Mutational analysis of a minibinder against a halobacterial Nudix hydrolase domain protein

The target was a Nudix hydrolase domain-containing protein from Halobacteria.

Target sequence: MTSVDDLWYLSDGACQTAEQTYHDLRNRYTDFVEFMRHRNVPRNRFRDVATVAQNHGAPYGAHTLAYRSTGELLLVRHEGVDMWVLPGGEIDEGESLQEAALRELGEESGIEATIEGLGMLGRIEFYCDGNMAWGVLPVYEARAETVDIAVDDPDHEISEARWFDELPADTRDREEILEWRGQRFGGA

Starting binder sequence: DDDDDEDRRRRRRILSNRRRARAFFYYLSLMYGDPENPFWVRGRRLLDEERFDELLELIEEHYSDEELEERFEDFIDYAYNSRKYRRR

Computed backbone of the complex, before any changes:
């Protein structure tokens, strides 16, 4: 039994789940912004990401485009990467992608919201030694039900959450988010 | 010389503050680390001693610029999933 044999089995399983997850999302939602990433990774990282993708299709978790009636968008400041990012995170055992997205939004910002659709959908491809696996990065549209922010992160990875009308230059995925906002709100 | 300027910007971005350098190296250790490999032992010591210039040199000797960029992009996507990177 070699690790090369393990990689193609993991690749096949991960791709099957990713395809089903992507198909289900496309059947349920329309008019979302799509984007793609690909990267080469070493064997251990490939095993980790392929295993997560095989479990639920979203190796980077699920996220939200949480907006308020003013049109402002919620971003959180991640001190580890030194950027503004969309709220989100890993899928816990037994959670749907939507449930994870809302849970993470609440944990990182204190905001309660209602999912209204899918705003963006990423496809992330991973390559190792001639093997490929992929997963999705779903980003749900969420209308804020509350507006008062409360960040409770004692380890300080998320140092701040804030409503933005104009997105900071150091916003992760800024171009995709702006494309979504233009489609959703007519060029705003 | 645009290539030299971009390389300097990339290094500054990775090590622009202590938390980012610590978080990125911890991420690399978690995902790719081998506690028996001297690279990871030396890297951890340099980070703990706040010897960031030497840590950058060590990382740059270990990875090509392209590999480092790929690792950093994966780190960004992984890190903003709310996963906490704990300090010692």
């Amino acid at each position: 039994m070699t690790s090369v044999d393990d990689l193609w089995y993991l690749s096949d399983g991960a791709c099957q789940t990713a395809e089903q997850t992507y198909h289900d999302l496309r059947n349920r939602y329309t008019d979302f912004v799509e984007f793609m990433r690909h990267r080469n990774v070493p064997r251990n990282r490939f095993r980790d990401v392929a295993t997560v993708a095989q479990n639920h299709g979203a190796p980077y978790g699920a996220h939200t485009l949480a907006y308020r009636s003013t049109g402002e968008l919620l971003l959180v400041r991640h001190e580890g990467v030194d950027m503004w990012v969309l709220p989100g995170g890993e899928i816990d055992e037994g959670e749907s992608l939507q449930e994870a997205a809302l849970r993470e939004l609440g944990e990182e910002s204190g905001i309660e919201a209602t999912i209204e659709g899918l705003g963006m959908l990423g496809r992330i491809e991973f390559y190792c030694d001639g093997n490929m696996a992929w997963g999705v990065l779903p980003v749900y549209e969420a209308r804020a039900e509350t507006v008062d922010i409360a960040v409770d992160d004692p380890d300080h990875e998320i140092s701040e959450a804030r409503w933005f009308d104009e997105l900071p230059a150091d916003t992760r995925d800024r171009e995709e988010i702006l494309e979504w906002r233009g489609q959703r709100f007519g060029g705003a | 010389d645009d290539d030299d300027d971009e390389d300097r910007r990339r290094r500054r971005r990775i090590l622009s503050n202590r938390r980012r350098a610590r978080a990125f190296f911890y991420y690399l250790s978690l995902m790719y680390g081998d506690p028996e490999n001297p690279f990871w032992v030396r890297g951890r010591r340099l980070l703990d001693e706040e010897r960031f210039d030497e840590l950058l040199e060590l990382i740059e000797e270990h990875y090509s610029d392209e590999e480092l960029e790929e690792r950093f992009e994966d780190f960004i996507d992984y890190a903003y999933n709310s996963r906490k990177y704990r300090r010692r």

All structures and mutational effects were computed, and none was measured experimentally.

The first mutant, with methionine in place of binder Tyr80, was predicted to bind better and was kept. Tyrosine had rested against target His63, Val85 and Arg172, and methionine retained the latter two. Its flexible, nonpolar chain may have fitted more easily here, although binder Arg20 and Arg71 also gained hydrogen bonds to the target backbone.

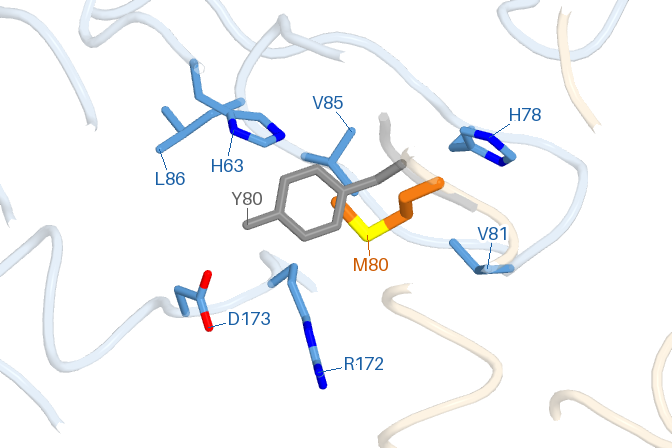
Methionine (orange) in place of binder Tyr80 (gray), with target residues in blue, including His63, Val85 and Arg172. Throughout, dashed lines are the polar contacts of just the one model drawn; the text counts only contacts that most of the models share.

The mutant with proline in place of binder Arg83 was expected to bind about equally well and was not kept. This loop arginine had formed salt bridges with target Glu90 and Asp92 but lay near the positive target Arg103. Proline simply leaned on Glu90, so lost attraction and relieved repulsion may have balanced.

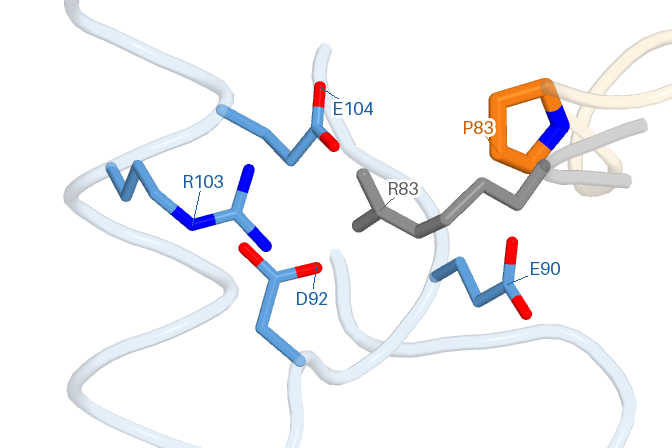
Proline in place of binder Arg83, with target Glu90, Asp92 and Arg103.

Once leucines were introduced in place of binder Ile14 and Asn81, the modelled interaction weakened, and both were dropped. Leu14 added target Val81 to an existing contact with Asp82. Leu81 lay against target Tyr60 and Glu90 but lacked the asparagine's hydrogen bonds to the Tyr60 backbone and target His63, a plausible cost that this pair did not isolate.

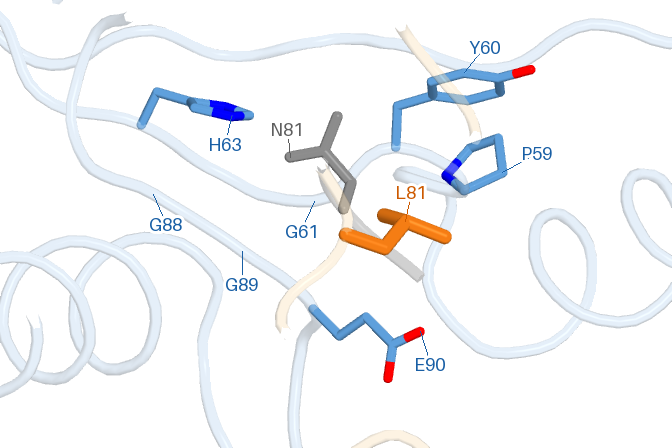
Leucine in place of binder Asn81, with target Tyr60, His63 and Glu90.

Histidine in place of binder Ile14, with threonine in place of Met31, produced looser predicted binding than the best design so far and was discarded. His14 hydrogen-bonded to the backbone of target Val81, and Thr31 reached target Pro42 as well as Arg45. However, binder Arg20 lost its hold on target Glu79, Gly80 and Val81, which may have outweighed those gains.

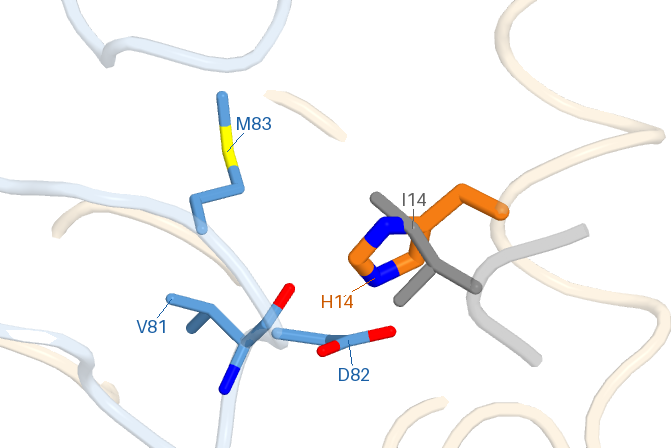
Histidine in place of binder Ile14, with target Val81 and Asp82.

When the binder received valine in place of Ala79 and tyrosine in place of Asn81, the complex was predicted to form more readily, and both were carried forward. In the binder's fifth helix, alanine had only grazed the target, whereas valine settled against target Gly80 and Val81. Tyr81 exchanged hydrogen bonds for packing against the rings of target Tyr60 and His63. Fuller coverage of this surface probably helped, though neither mutation could be credited alone.

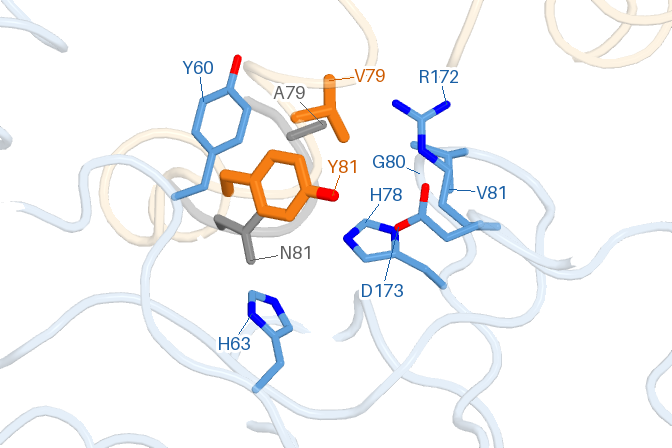
Valine and tyrosine in place of binder Ala79 and Asn81, with target Tyr60, His63, Gly80 and Val81.

With phenylalanine in place of Ile14, serine in place of Arg20, histidine in place of Met31 and lysine in place of Tyr81, the binder fell far below the best design so far in the predictions and was dropped. Phe14 pressed against target Val81 and Asp82, but Ser20 lost all the arginine's contacts, including a salt bridge to Asp82. His31 no longer reached target Pro42, and Lys81 left target His63 for Glu90. The binder also shifted on the target, further obscuring each mutation's share.

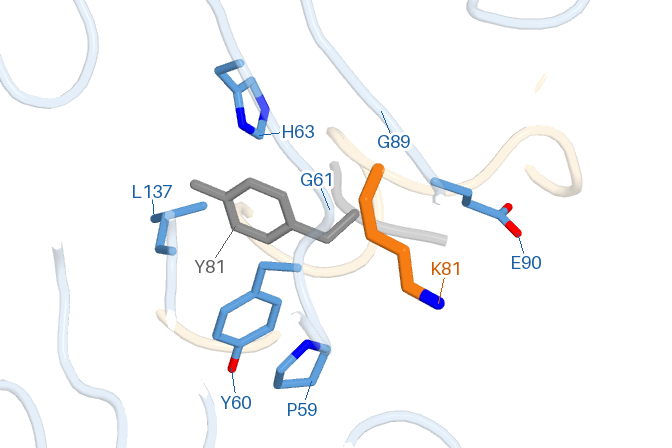
Lysine in place of binder Tyr81, with target Tyr60, His63 and Glu90.

The mutant with glutamate in place of binder Arg20, arginine in place of Tyr32, phenylalanine in place of Tyr81 and threonine in place of Ser82 was predicted to bind far worse and was rejected. Phe81 preserved the ring contacts and Thr82 remained peripheral, but Arg32 lost the tyrosine's contact with target Pro42. Glu20 gave up the salt bridge to target Asp82 and brought negative charge to an acidic loop, a likely penalty.

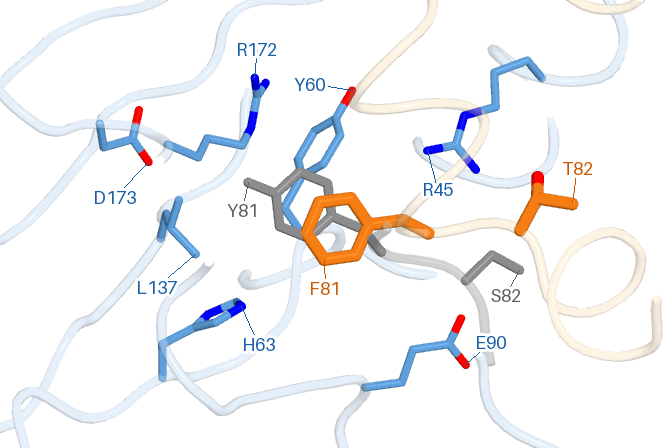
Phenylalanine and threonine in place of binder Tyr81 and Ser82, with target Arg45, Tyr60 and His63.

The mutant with tryptophan in place of binder Phe75 was expected to bind about as well and was set aside. Phenylalanine had no stable target contact at this stage, and the larger ring only brushed target Gly80.

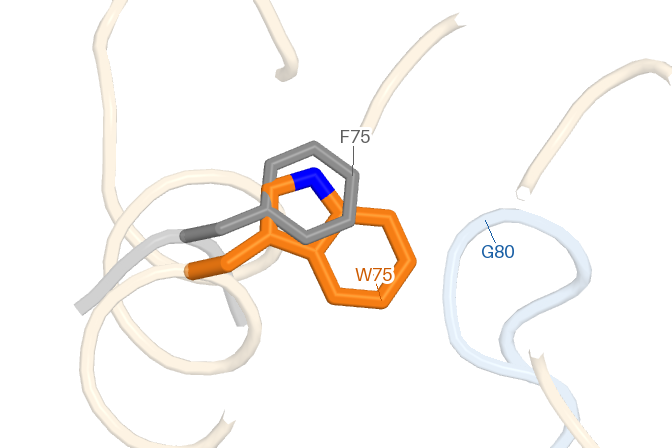
Tryptophan in place of binder Phe75, with target Gly80.

Once phenylalanine alone was introduced in place of binder Tyr81, the modelled interaction persisted essentially unaltered, and tyrosine stayed. Both rings lay against target Tyr60 and His63, suggesting that the hydroxyl was dispensable and that the large loss in the earlier Phe81 mutant arose from its other mutations.

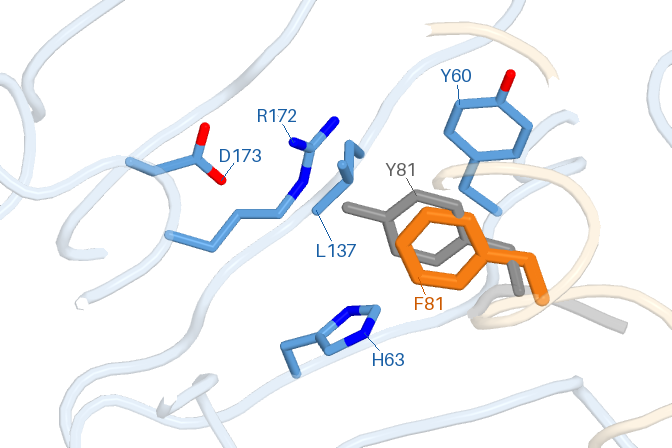
Phenylalanine in place of binder Tyr81, with target Tyr60 and His63.

Lysine in place of binder Ser82 produced roughly equivalent predicted binding and was not adopted. Like serine, it only skimmed target Glu90, forming no salt bridge despite the opposite charges.

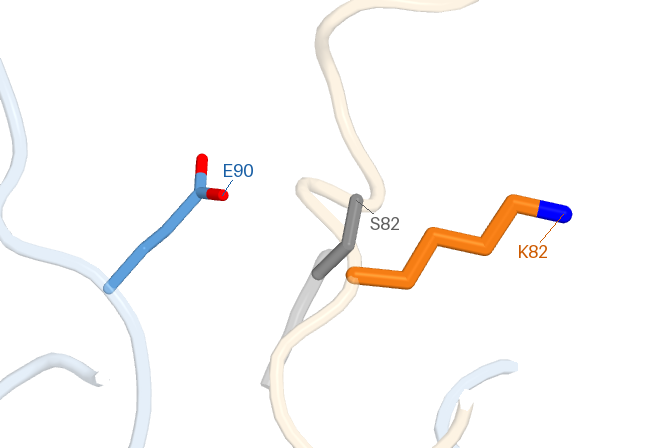
Lysine in place of binder Ser82, with target Glu90.

When the binder received valine in place of Ile14 and aspartate in place of Glu70, the complex was predicted to form about as readily, and neither was kept. Both mutations shortened a side chain while preserving its character. Contact remained marginal, with target Val81 and Asp82 for the first and target Asn40 for the second.

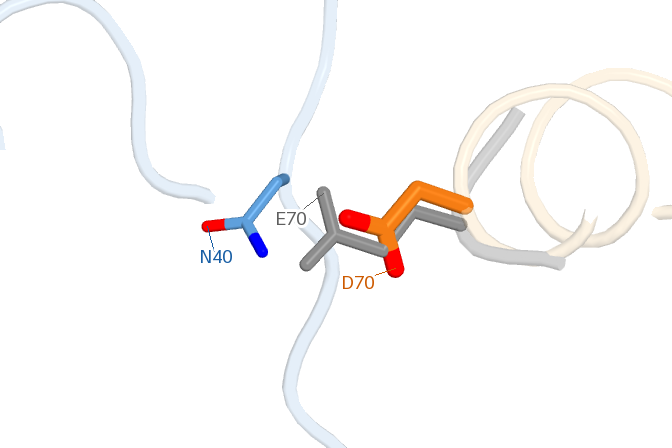
Aspartate in place of binder Glu70, with target Asn40.

With tyrosine in place of Met80 and lysine in place of Arg83, the binder was computed to roughly match the best design so far, which stood unchanged. Tyr80 hydrogen-bonded to target His63 and the Leu86 backbone, while Lys83 kept contact with target Glu90 but approached the like-charged Arg103. Restoring tyrosine carried no evident cost here, so methionine's earlier advantage may have depended on its neighbours.

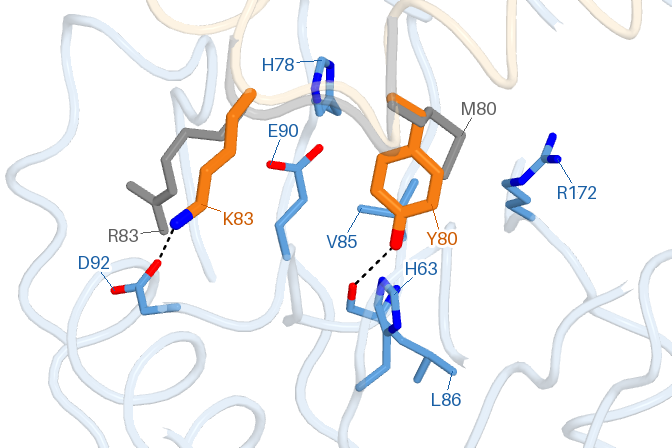
Tyrosine and lysine in place of binder Met80 and Arg83, with target His63, Leu86 and Glu90.

The mutant with tyrosine in place of binder His62, leucine in place of Met80, proline in place of Arg83 and glutamate in place of Lys84 was predicted to bind better, and all four were kept. Leu80 added target His78 to methionine's contacts with Val81, Val85 and Arg172, and Pro83 rested on target Glu90. Tyr62 made no lasting target contact, and Glu84 sat near the like-charged target Asp48. Since proline alone had been neutral earlier, snugger packing by leucine was a plausible but unproven explanation.

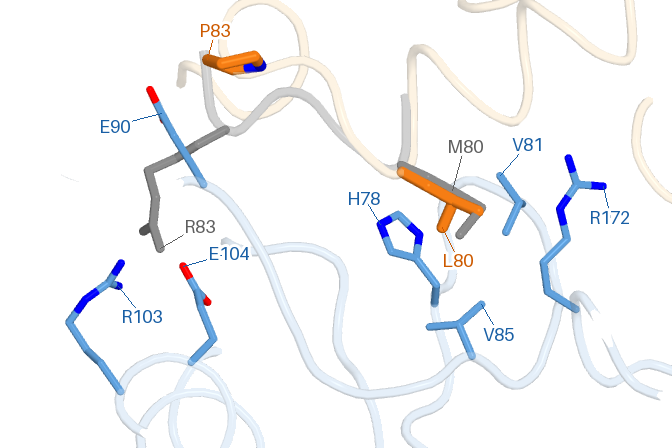
Leucine and proline in place of binder Met80 and Arg83, with target His78, Val81, Val85 and Glu90.

The mutant with tryptophan in place of binder Phe25 and alanine in place of Leu47 was expected to bind about equally and was not retained. These positions, in the second and third helices, did not engage the target before or after.

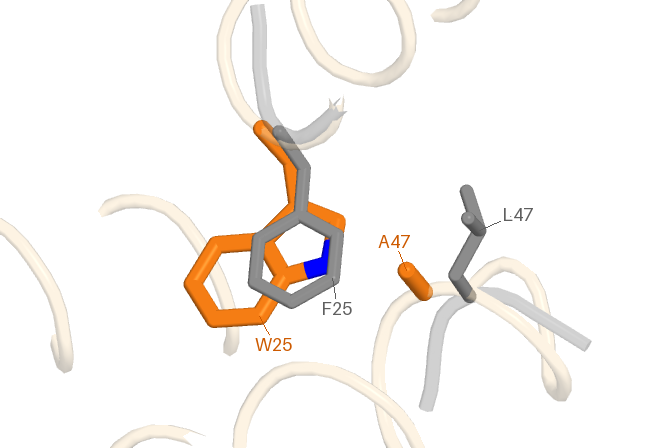
Tryptophan and alanine in place of binder Phe25 and Leu47, with no target residue close enough to draw.

Once alanine was introduced in place of binder Asp4, the modelled interaction remained much the same, and aspartate stayed. Neither side chain made steady contact with the target from this site in the first helix.

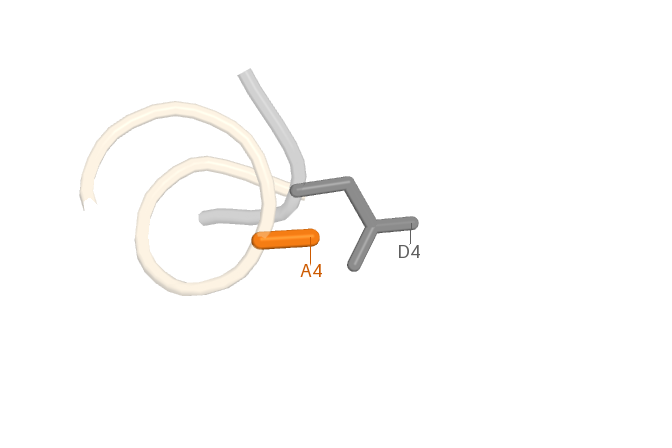
Alanine in place of binder Asp4, with no target residue close enough to draw.

The best design overall carried Tyr62, Val79, Leu80, Tyr81, Pro83 and Glu84. It was predicted to bind far better than the starting binder, with a confidently modelled interface.

Final binder sequence: DDDDDEDRRRRRRILSNRRRARAFFYYLSLMYGDPENPFWVRGRRLLDEERFDELLELIEEYYSDEELEERFEDFIDYVLYSPEYRRR

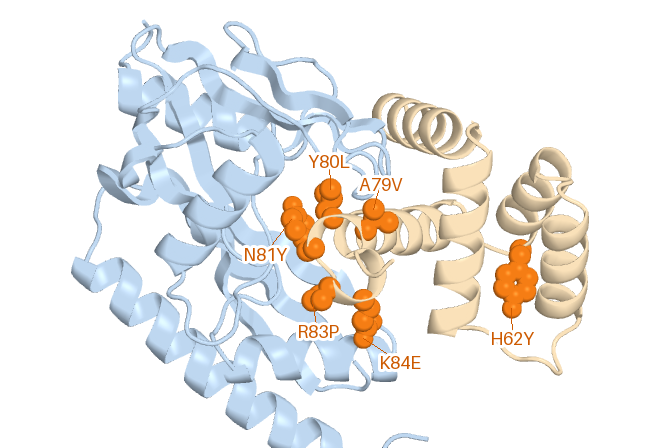
The final complex, with the target pale blue, the binder pale orange and side chains that differ from the start as orange spheres.

Overall, the predictions favored an interface carried by the binder's fifth helix. They preferred valine at position 79 against target Gly80 and Val81, a nonpolar residue such as leucine at 80 against target His78 and Val85, and an aromatic ring at 81 against target Tyr60 and His63. Acidic binder residues Glu73, Asp74 and Asp77, never varied, formed salt bridges with the target's cluster of Arg39, Arg45 and Arg172.

In the second helix, the predictions favored keeping binder Arg20 opposite target Asp82, and the bulky Met31 and Tyr32 against target Pro42. Changes at the fringe or away from the target offered little. The changes to avoid, each seen only in combination, were removing or reversing the charge of binder Arg20, placing polar or charged residues at 31 and 32, and putting leucine or lysine at 81.